Engineer: A proline flanked by glycines sits in a loop between helices of our target, a DUF4287 domain-containing protein from Actinomycetes. An antibody Fv is modelled against that loop and the helices nearby.

The target: MSQFRSVQTQQTHESLIDRLPKVTGHDLAHWLQRVEEGPGLLRFAERVNWLRDEHNLPHNYAAALVHEADLRRRAIKV

The starting Fv: VH: QVQLVESGGGVVQPGGSLRLSCAASGFTFSSYYMHWVRQVPGKGLEWVAIILGKSGRKYYADSVQGRFTISRDNSKKTLFLRMNSLRAEDTAVYYCAKPEGPRPYFAYWGQGTLVTVSS VL: DIQMTQSPSTLSASVGDRVTITCRASQGIRNYLAWYQQKPGKAPKLLIYKASSLQSGVPSRFSGSGSGTEFTLTITSLQPEDFATYYCQQNSDKYTFGQGTKVEIK

Predicted complex (target, then binder):
Amino acid sequence: MSQFRSVQTQQTHESLIDRLPKVTGHDLAHWLQRVEEGPGLLRFAERVNWLRDEHNLPHNYAAALVHEADLRRRAIKV
Amino acid sequence: QVQLVESGGGVVQPGGSLRLSCAASGFTFSSYYMHWVRQVPGKGLEWVAIILGKSGRKYYADSVQGRFTISRDNSKKTLFLRMNSLRAEDTAVYYCAKPEGPRPYFAYWGQGTLVTVSS
Amino acid sequence: DIQMTQSPSTLSASVGDRVTITCRASQGIRNYLAWYQQKPGKAPKLLIYKASSLQSGVPSRFSGSGSGTEFTLTITSLQPEDFATYYCQQNSDKYTFGQGTKVEIK
């Protein structure tokens, strides 16, 4: 049950990230840079709201982008 | 060329209210995020609030959440701070500040306006 | 909240000295750090952004370094106009300032 939901959540996230350029007209690298240049809000909901309100992203795409940015941040070695 | 001028400071009693204004010129006001930052005389700086340019969404420091309201009138190029339920610890010089981009490095500041909360 | 701690609180120096001020963050902030100078009765002036980038119009004797949790502002040859209070500020999660470092004439 939890492994099945985990796999389905991963595939949904990947599908949203793959569709992001078609839906928005900008690739993932463009959006990740906008998140980096954003106003310094670490709370997930605040970053999602910023993308929705200031960049007109649909909620699911804004959430996927913030999550992807967080995944990449955790993968970066200091 | 960027100019920010605060006004509306004064002496108020604890529990009182006050509204600060910041007149802006020399830039496209509606395009920029605007902030209030305060400084207790002889002490450090504390960020107070931000208002976004396009959406008008607002964020506050925990110390003022629920008591202060940031707002803007883009047609008059004016930033506001309404302060309610004032406390002694709110005594400070209040600055309006403008960053260059969404992430705030405060390149421009007004001269400040003093708010004194005393019984 | 991300707390910023500066050291020292006060520093006595002579013209020509090399001055170093440190700023520590309570958690990692990458390079999301600014330095400001403030003279009495005046608003702060931005010196350094992104930890090490010199703001336009700031003399090259000012430099910033560091990343993560520890940051340094250096003045390589102190001038009379550099006696002031210096603040660091993070913008990784909202915005907090250090308590300040006053640089005084010896």

Numbering runs sequentially along each chain. How should I read the results?

Analyst: The structures and binding effects are all model predictions, so experiments could show something different.

Engineer: The first trial is heavy-chain R103S. This CDR-H3 arginine hydrogen-bonds to the target backbone at E36 and G38, rests against G38, and pairs its own backbone with that of E37. What's the predicted binding outcome?

Analyst: A reduction, so the starting design remains the current lead. The complex has no reliable pose. Serine is probably too short to reach the backbone oxygens that arginine holds.

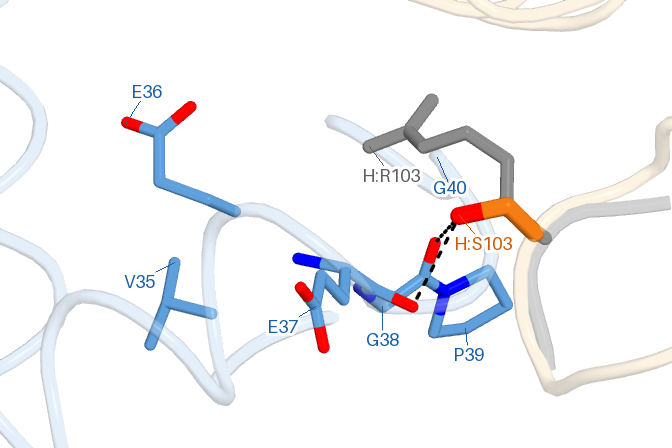
Heavy-chain R103S by target V35 to G40, with the old side chain gray, the new one orange and target residues blue. Each close-up shows one of several predicted models, with close polar atoms joined by dashes; a bond that most other predictions lack is treated as absent in the text.

Engineer: Heavy-chain R103N puts an amide in place of those same arginine contacts. Stronger or weaker in the model?

Analyst: Much weaker, and the binder's placement is uncertain. Asparagine can donate hydrogen bonds, but it likely lacks the reach and positive charge that suit this acidic helix end.

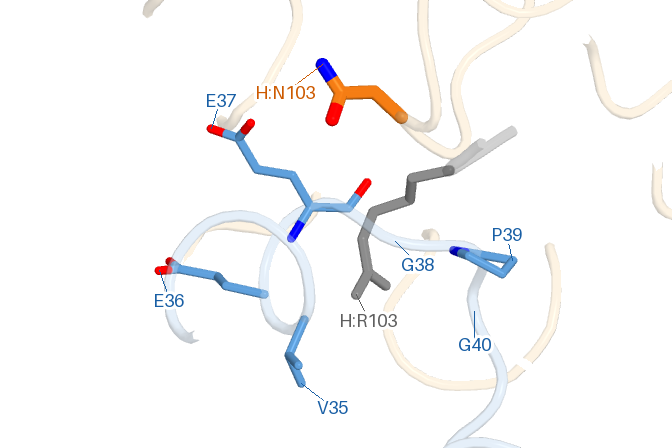
Heavy-chain R103N beside target V35 to G40.

Engineer: Now light-chain R30D/S92D. R30 forms a salt bridge with target E36 but lies near the like-charged R73, while S92 only grazes target G40, L41 and L42. Is this predicted to bind worse than the current lead?

Analyst: No, better, and it becomes the current lead. Both aspartates form salt bridges with R73. Turning repulsion into attraction plausibly outweighs losing the bridge to E36, though neither change can take the credit alone.

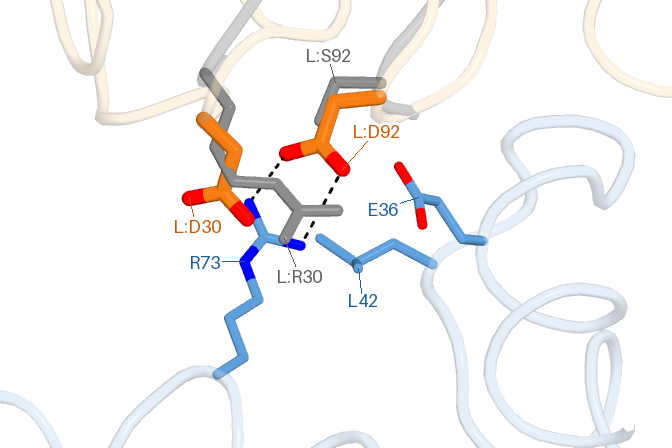
Light-chain R30D/S92D with target E36, L42 and R73.

Engineer: Heavy-chain P104 lies against target P39. What's the computed outcome of P104E?

Analyst: A large reduction. Glutamate still touches P39, but its neighbours rearrange. Heavy-chain P102 leaves target G38 and W50 for E37, and heavy-chain K54 loses a hydrogen bond to target N56. Heavy-chain R103 gains a salt bridge to E36 and a backbone bond to G38, without rescuing the design. Proline's rigid ring probably holds CDR-H3 in shape.

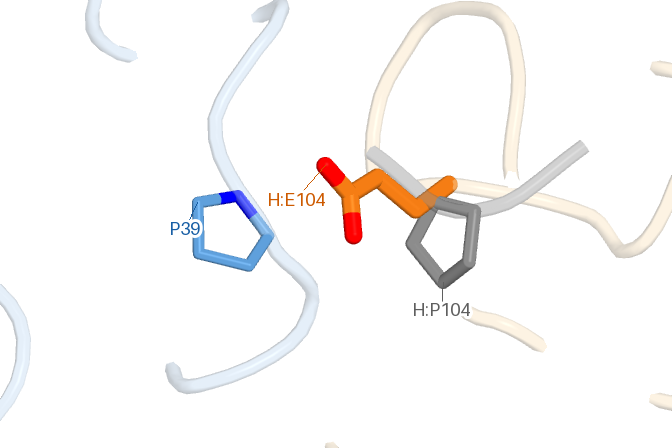
Heavy-chain P104E next to target P39.

Engineer: Take heavy-chain S55G with light-chain D93Y. S55 touches target D53 and hydrogen-bonds to E54 through side chain and backbone. D93 contacts target L42, close to the like-charged E46. Is predicted binding stronger or weaker?

Analyst: Much weaker. Y93 still meets L42, but G55 makes no lasting contact. Heavy-chain K54 also loses its packing against E54 and its bond to N56, while heavy-chain R57 settles against D53. A loosened CDR-H2 is a plausible cause, but the two changes can't be separated.

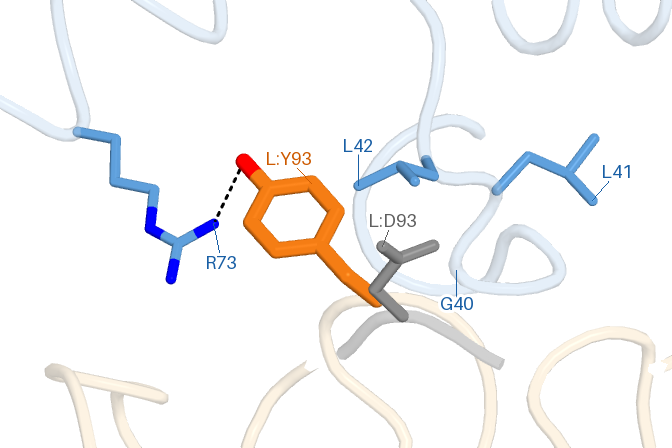
Light-chain D93Y near target G40, L41, L42 and R73.

Engineer: Heavy-chain R103A leaves a methyl group where arginine holds the target backbone from E36 to G38. Is it expected to bind worse than the current lead?

Analyst: Yes, far worse, with no dependable pose. Alanine keeps the backbone groups that could pair with E37, so the arginine side chain appears to be what matters.

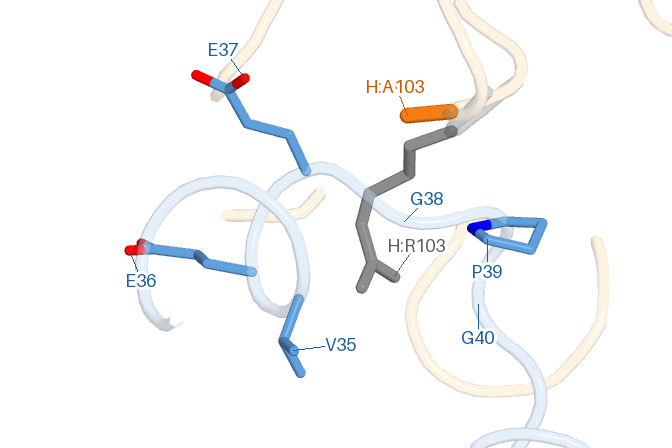
Heavy-chain R103A alongside target V35 to G40.

Engineer: Light-chain Y95 rests on target P39 and hydrogen-bonds to its backbone. What outcome is predicted for Y95R?

Analyst: A large reduction, and the model can't place the binder with confidence. Tyrosine offers proline a flat aromatic face and a well-positioned hydroxyl. A flexible, charged arginine probably can't reproduce that combination.

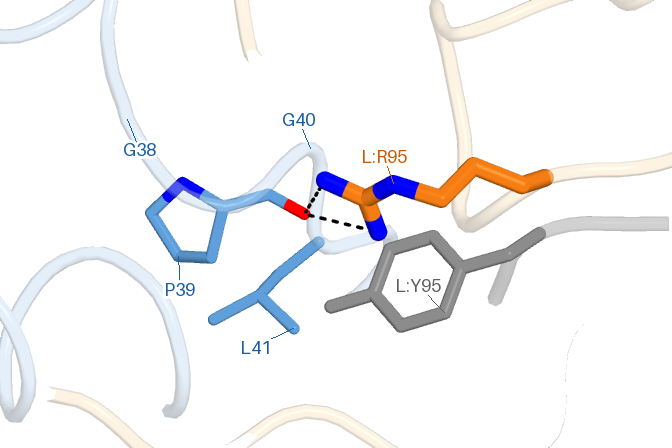
Light-chain Y95R with target G38, P39, G40 and L41.

Engineer: Heavy-chain P104F swaps the proline touching target P39 for an aromatic ring. Stronger or weaker, as modelled?

Analyst: Much weaker, with no settled pose. Phenylalanine may crowd the site, but since glutamate also fares badly, the likelier shared cause is losing proline's compact shape and backbone restraint.

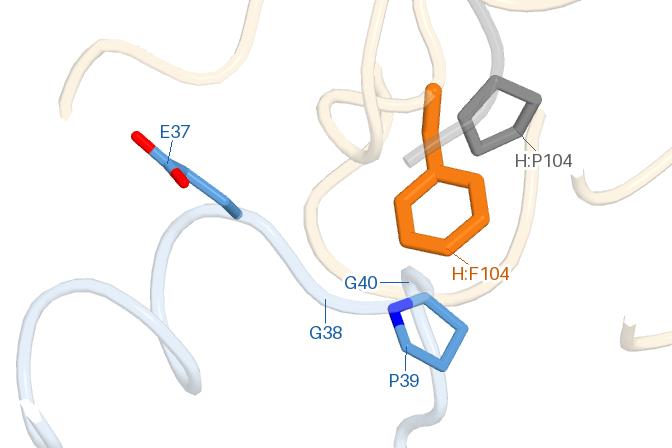
Heavy-chain P104F near target E37 to G40.

Engineer: Consider heavy-chain R103Q with light-chain Y32M. R103 holds the target backbone from E36 to G38, and Y32 lies against E36. Is the pair predicted to be worse than the current lead?

Analyst: Yes, far worse, and no trustworthy pose emerges. Losing the arginine could be enough, given the other replacements there, so this says little about methionine at light-chain 32.

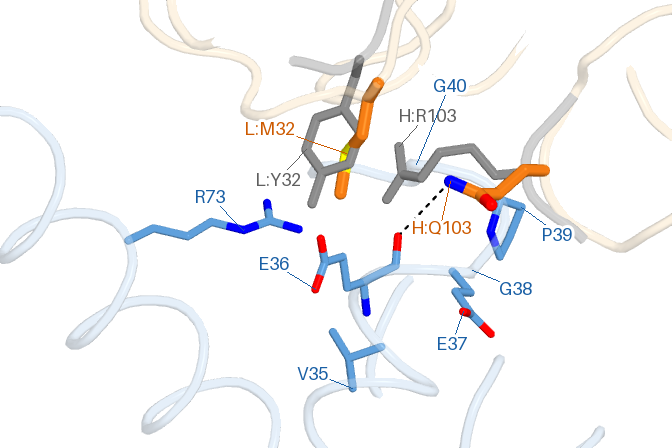
Heavy-chain R103Q and light-chain Y32M with target V35 to G40 and R73.

Engineer: Heavy-chain Y33 hydrogen-bonds to target W50 and E54 and leans on E54. What does the model give for Y33R?

Analyst: A large reduction in predicted binding, with the pose left in doubt. Arginine might seem a natural partner for glutamate, but tyrosine's hydroxyl can both donate and accept hydrogen bonds. That probably lets it link W50 and E54 as arginine cannot.

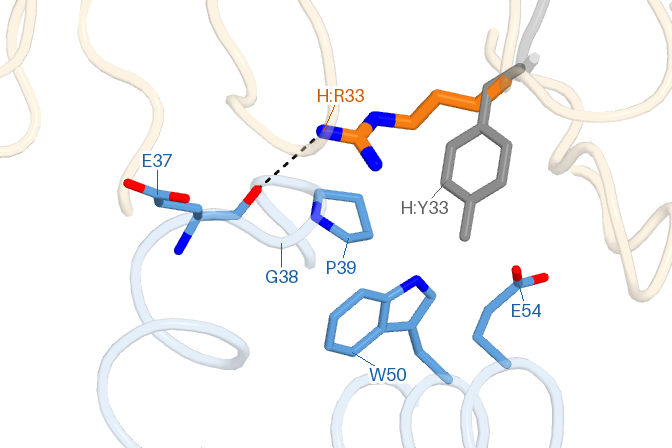
Heavy-chain Y33R with target E37, G38, P39, W50 and E54.

Engineer: Heavy-chain K54 touches target E54, bonds to it through its own backbone, and hydrogen-bonds to N56. Is K54H computed to be stronger or weaker?

Analyst: Weaker. Histidine keeps no stable contact with the target. Shorter and mostly neutral, it likely suits this acidic patch less well than lysine.

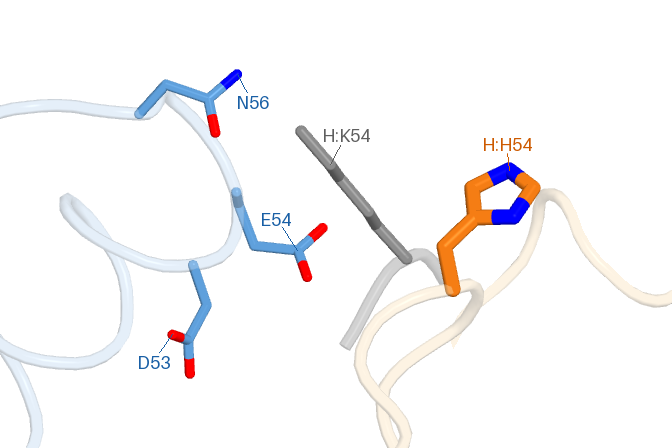
Heavy-chain K54H beside target D53, E54 and N56.

Engineer: Next door, heavy-chain G53 only brushes target E54. Is G53I predicted to be worse than the current lead?

Analyst: No, it is better, and it is carried forward. Isoleucine hardly meets E54 either, while heavy-chain K54 trades its hydrogen bond to N56 for one to the E54 backbone. Replacing a flexible glycine may steady CDR-H2, but the contacts don't clearly explain the gain.

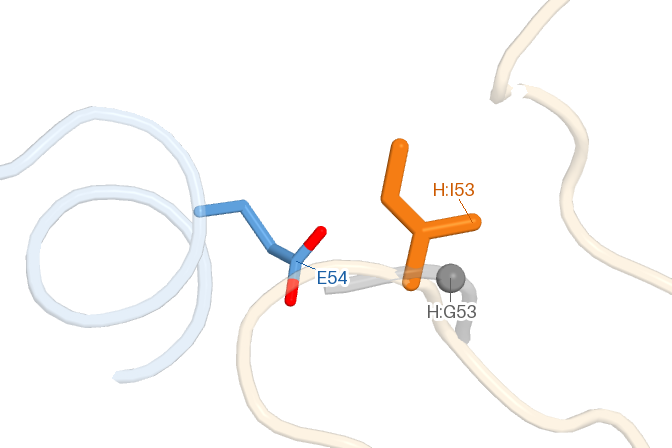
Heavy-chain G53I near target E54.

Engineer: Light-chain D30 now touches target R73 and forms a salt bridge with it. What's the expected outcome of D30Y?

Analyst: No meaningful shift, so D30 stays. Tyrosine hydrogen-bonds to the R73 backbone and lies against R73 and I76, with small contact shifts around the target loop. That packing probably offsets the lost salt bridge, so this position doesn't seem to require a negative charge.

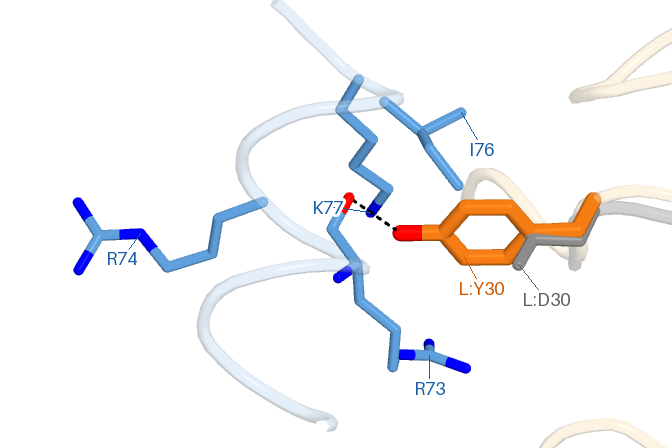
Light-chain D30Y with target R73, R74, I76 and K77.

Engineer: Heavy-chain R57 lies along target N49 and makes a salt bridge to D53. Stronger or weaker for R57F, by prediction?

Analyst: Much weaker. Phenylalanine touches D53, but the salt bridge and the N49 contact are gone. A nonpolar ring is probably a poor neighbour for that carboxylate.

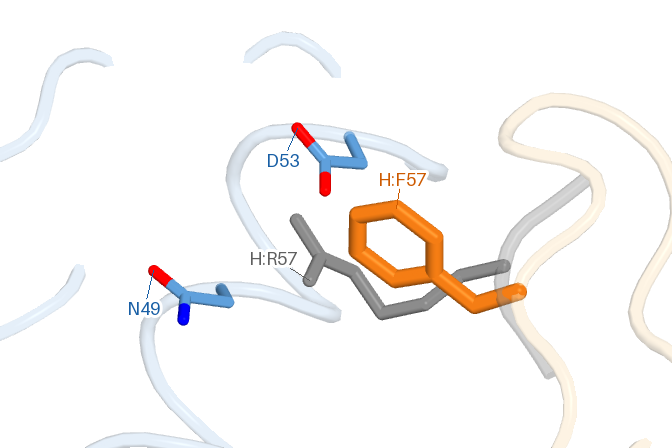
Heavy-chain R57F by target N49 and D53.

Engineer: Light-chain D93 sits against target L42. Is D93S modelled as worse than the current lead?

Analyst: No, better, and it joins the current lead. Serine only skims G40 and L42, while light-chain K94 now contacts L42. Removing a charge beside that leucine and near the acidic E46 may help. Tyrosine also removes it, but appears only alongside heavy-chain S55G, so its own effect is unknown.

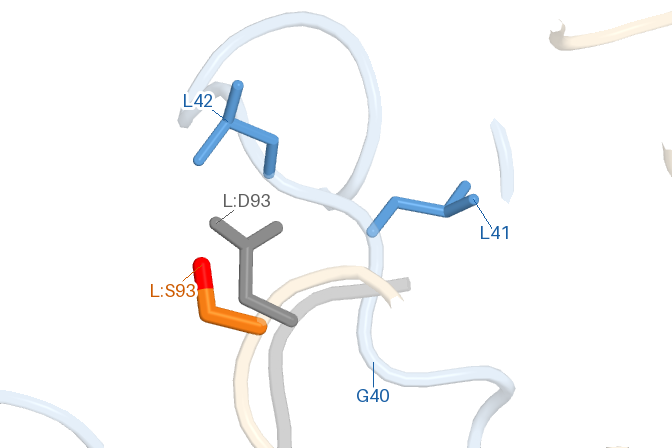
Light-chain D93S with target G40, L41 and L42.

Engineer: Light-chain K94 touches target L42 and pairs backbone to backbone with G40. What's the predicted outcome of K94Y?

Analyst: An improvement, giving a new current lead. Tyrosine keeps the G40 bond, nestles against L41, L42 and E46, and hydrogen-bonds to R43 and E46. Heavy-chain Y33 also gains contact with P39. The ring likely suits the leucines while the hydroxyl serves the charged residues beyond them.

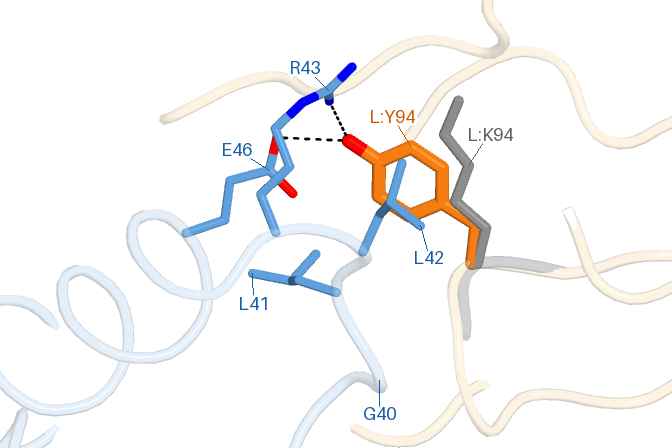
Light-chain K94Y among target G40, L41, L42, R43 and E46.

Engineer: Heavy-chain I53 has only a glancing contact with target E54. Is I53S stronger or weaker in the prediction?

Analyst: Neither; about equal, so I53 stays. Serine is just as peripheral, and heavy-chain K54 loses its bond to the E54 backbone. Neither that bond nor isoleucine's bulk seems to explain the earlier gain, and simply replacing glycine may be what counts.

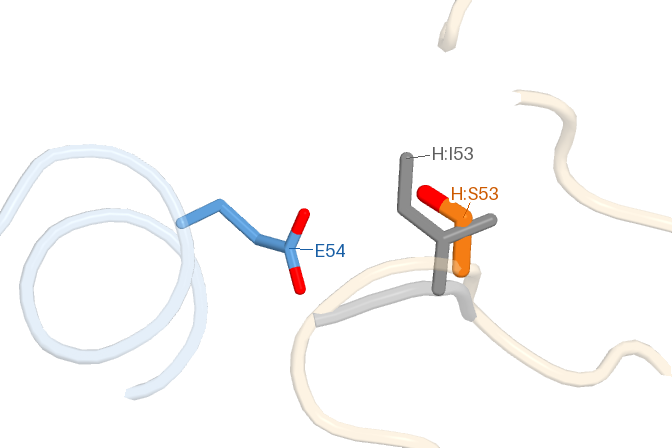
Heavy-chain I53S near target E54.

Engineer: Which design comes out best overall?

Analyst: The one carrying heavy-chain G53I and light-chain R30D/S92D/D93S/K94Y. It is predicted to bind far better than the start, with a confidently modelled interface.

Its sequence: VH: QVQLVESGGGVVQPGGSLRLSCAASGFTFSSYYMHWVRQVPGKGLEWVAIILIKSGRKYYADSVQGRFTISRDNSKKTLFLRMNSLRAEDTAVYYCAKPEGPRPYFAYWGQGTLVTVSS VL: DIQMTQSPSTLSASVGDRVTITCRASQGIDNYLAWYQQKPGKAPKLLIYKASSLQSGVPSRFSGSGSGTEFTLTITSLQPEDFATYYCQQNDSYYTFGQGTKVEIK

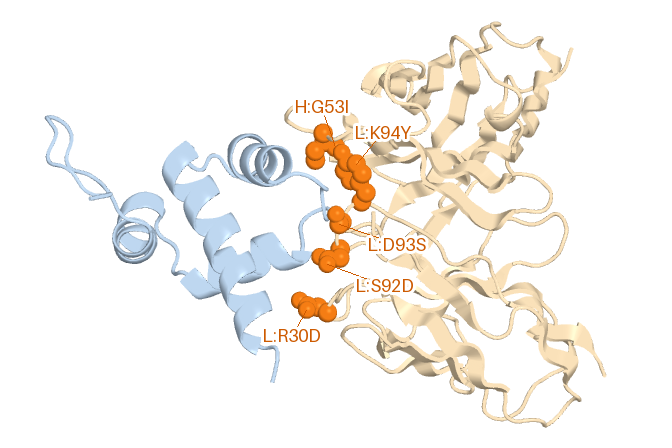
The whole final complex, with the target pale blue, the binder pale orange and side chains that differ from the start as orange spheres.

Engineer: So what does this target want from a binder?

Analyst: The predictions favor a close fit around the target's P39 loop. That means a long, positive arginine at heavy-chain 103 for the backbone from E36 to G38, a proline at heavy-chain 104, and a tyrosine at light-chain 95 against P39. Another tyrosine at light-chain 94 covers the leucines and reaches R43 and E46.

Along the target helix bearing W50, D53 and E54, they favor heavy-chain Y33 for hydrogen bonding and heavy-chain K54 and R57 for their long, positive side chains. Heavy-chain S55 looks worth keeping, though its role isn't isolated, and heavy-chain 53 takes isoleucine or serine. Near target R73, they favor aspartate at light-chain 92 together with aspartate or tyrosine at light-chain 30, and a small, neutral serine at light-chain 93 beside L42.

They argue against shortening heavy-chain R103, replacing heavy-chain P104, or placing a positive charge next to R73. They also disfavor trading heavy-chain Y33 or light-chain Y95 for arginine, however inviting the acidic surface looks.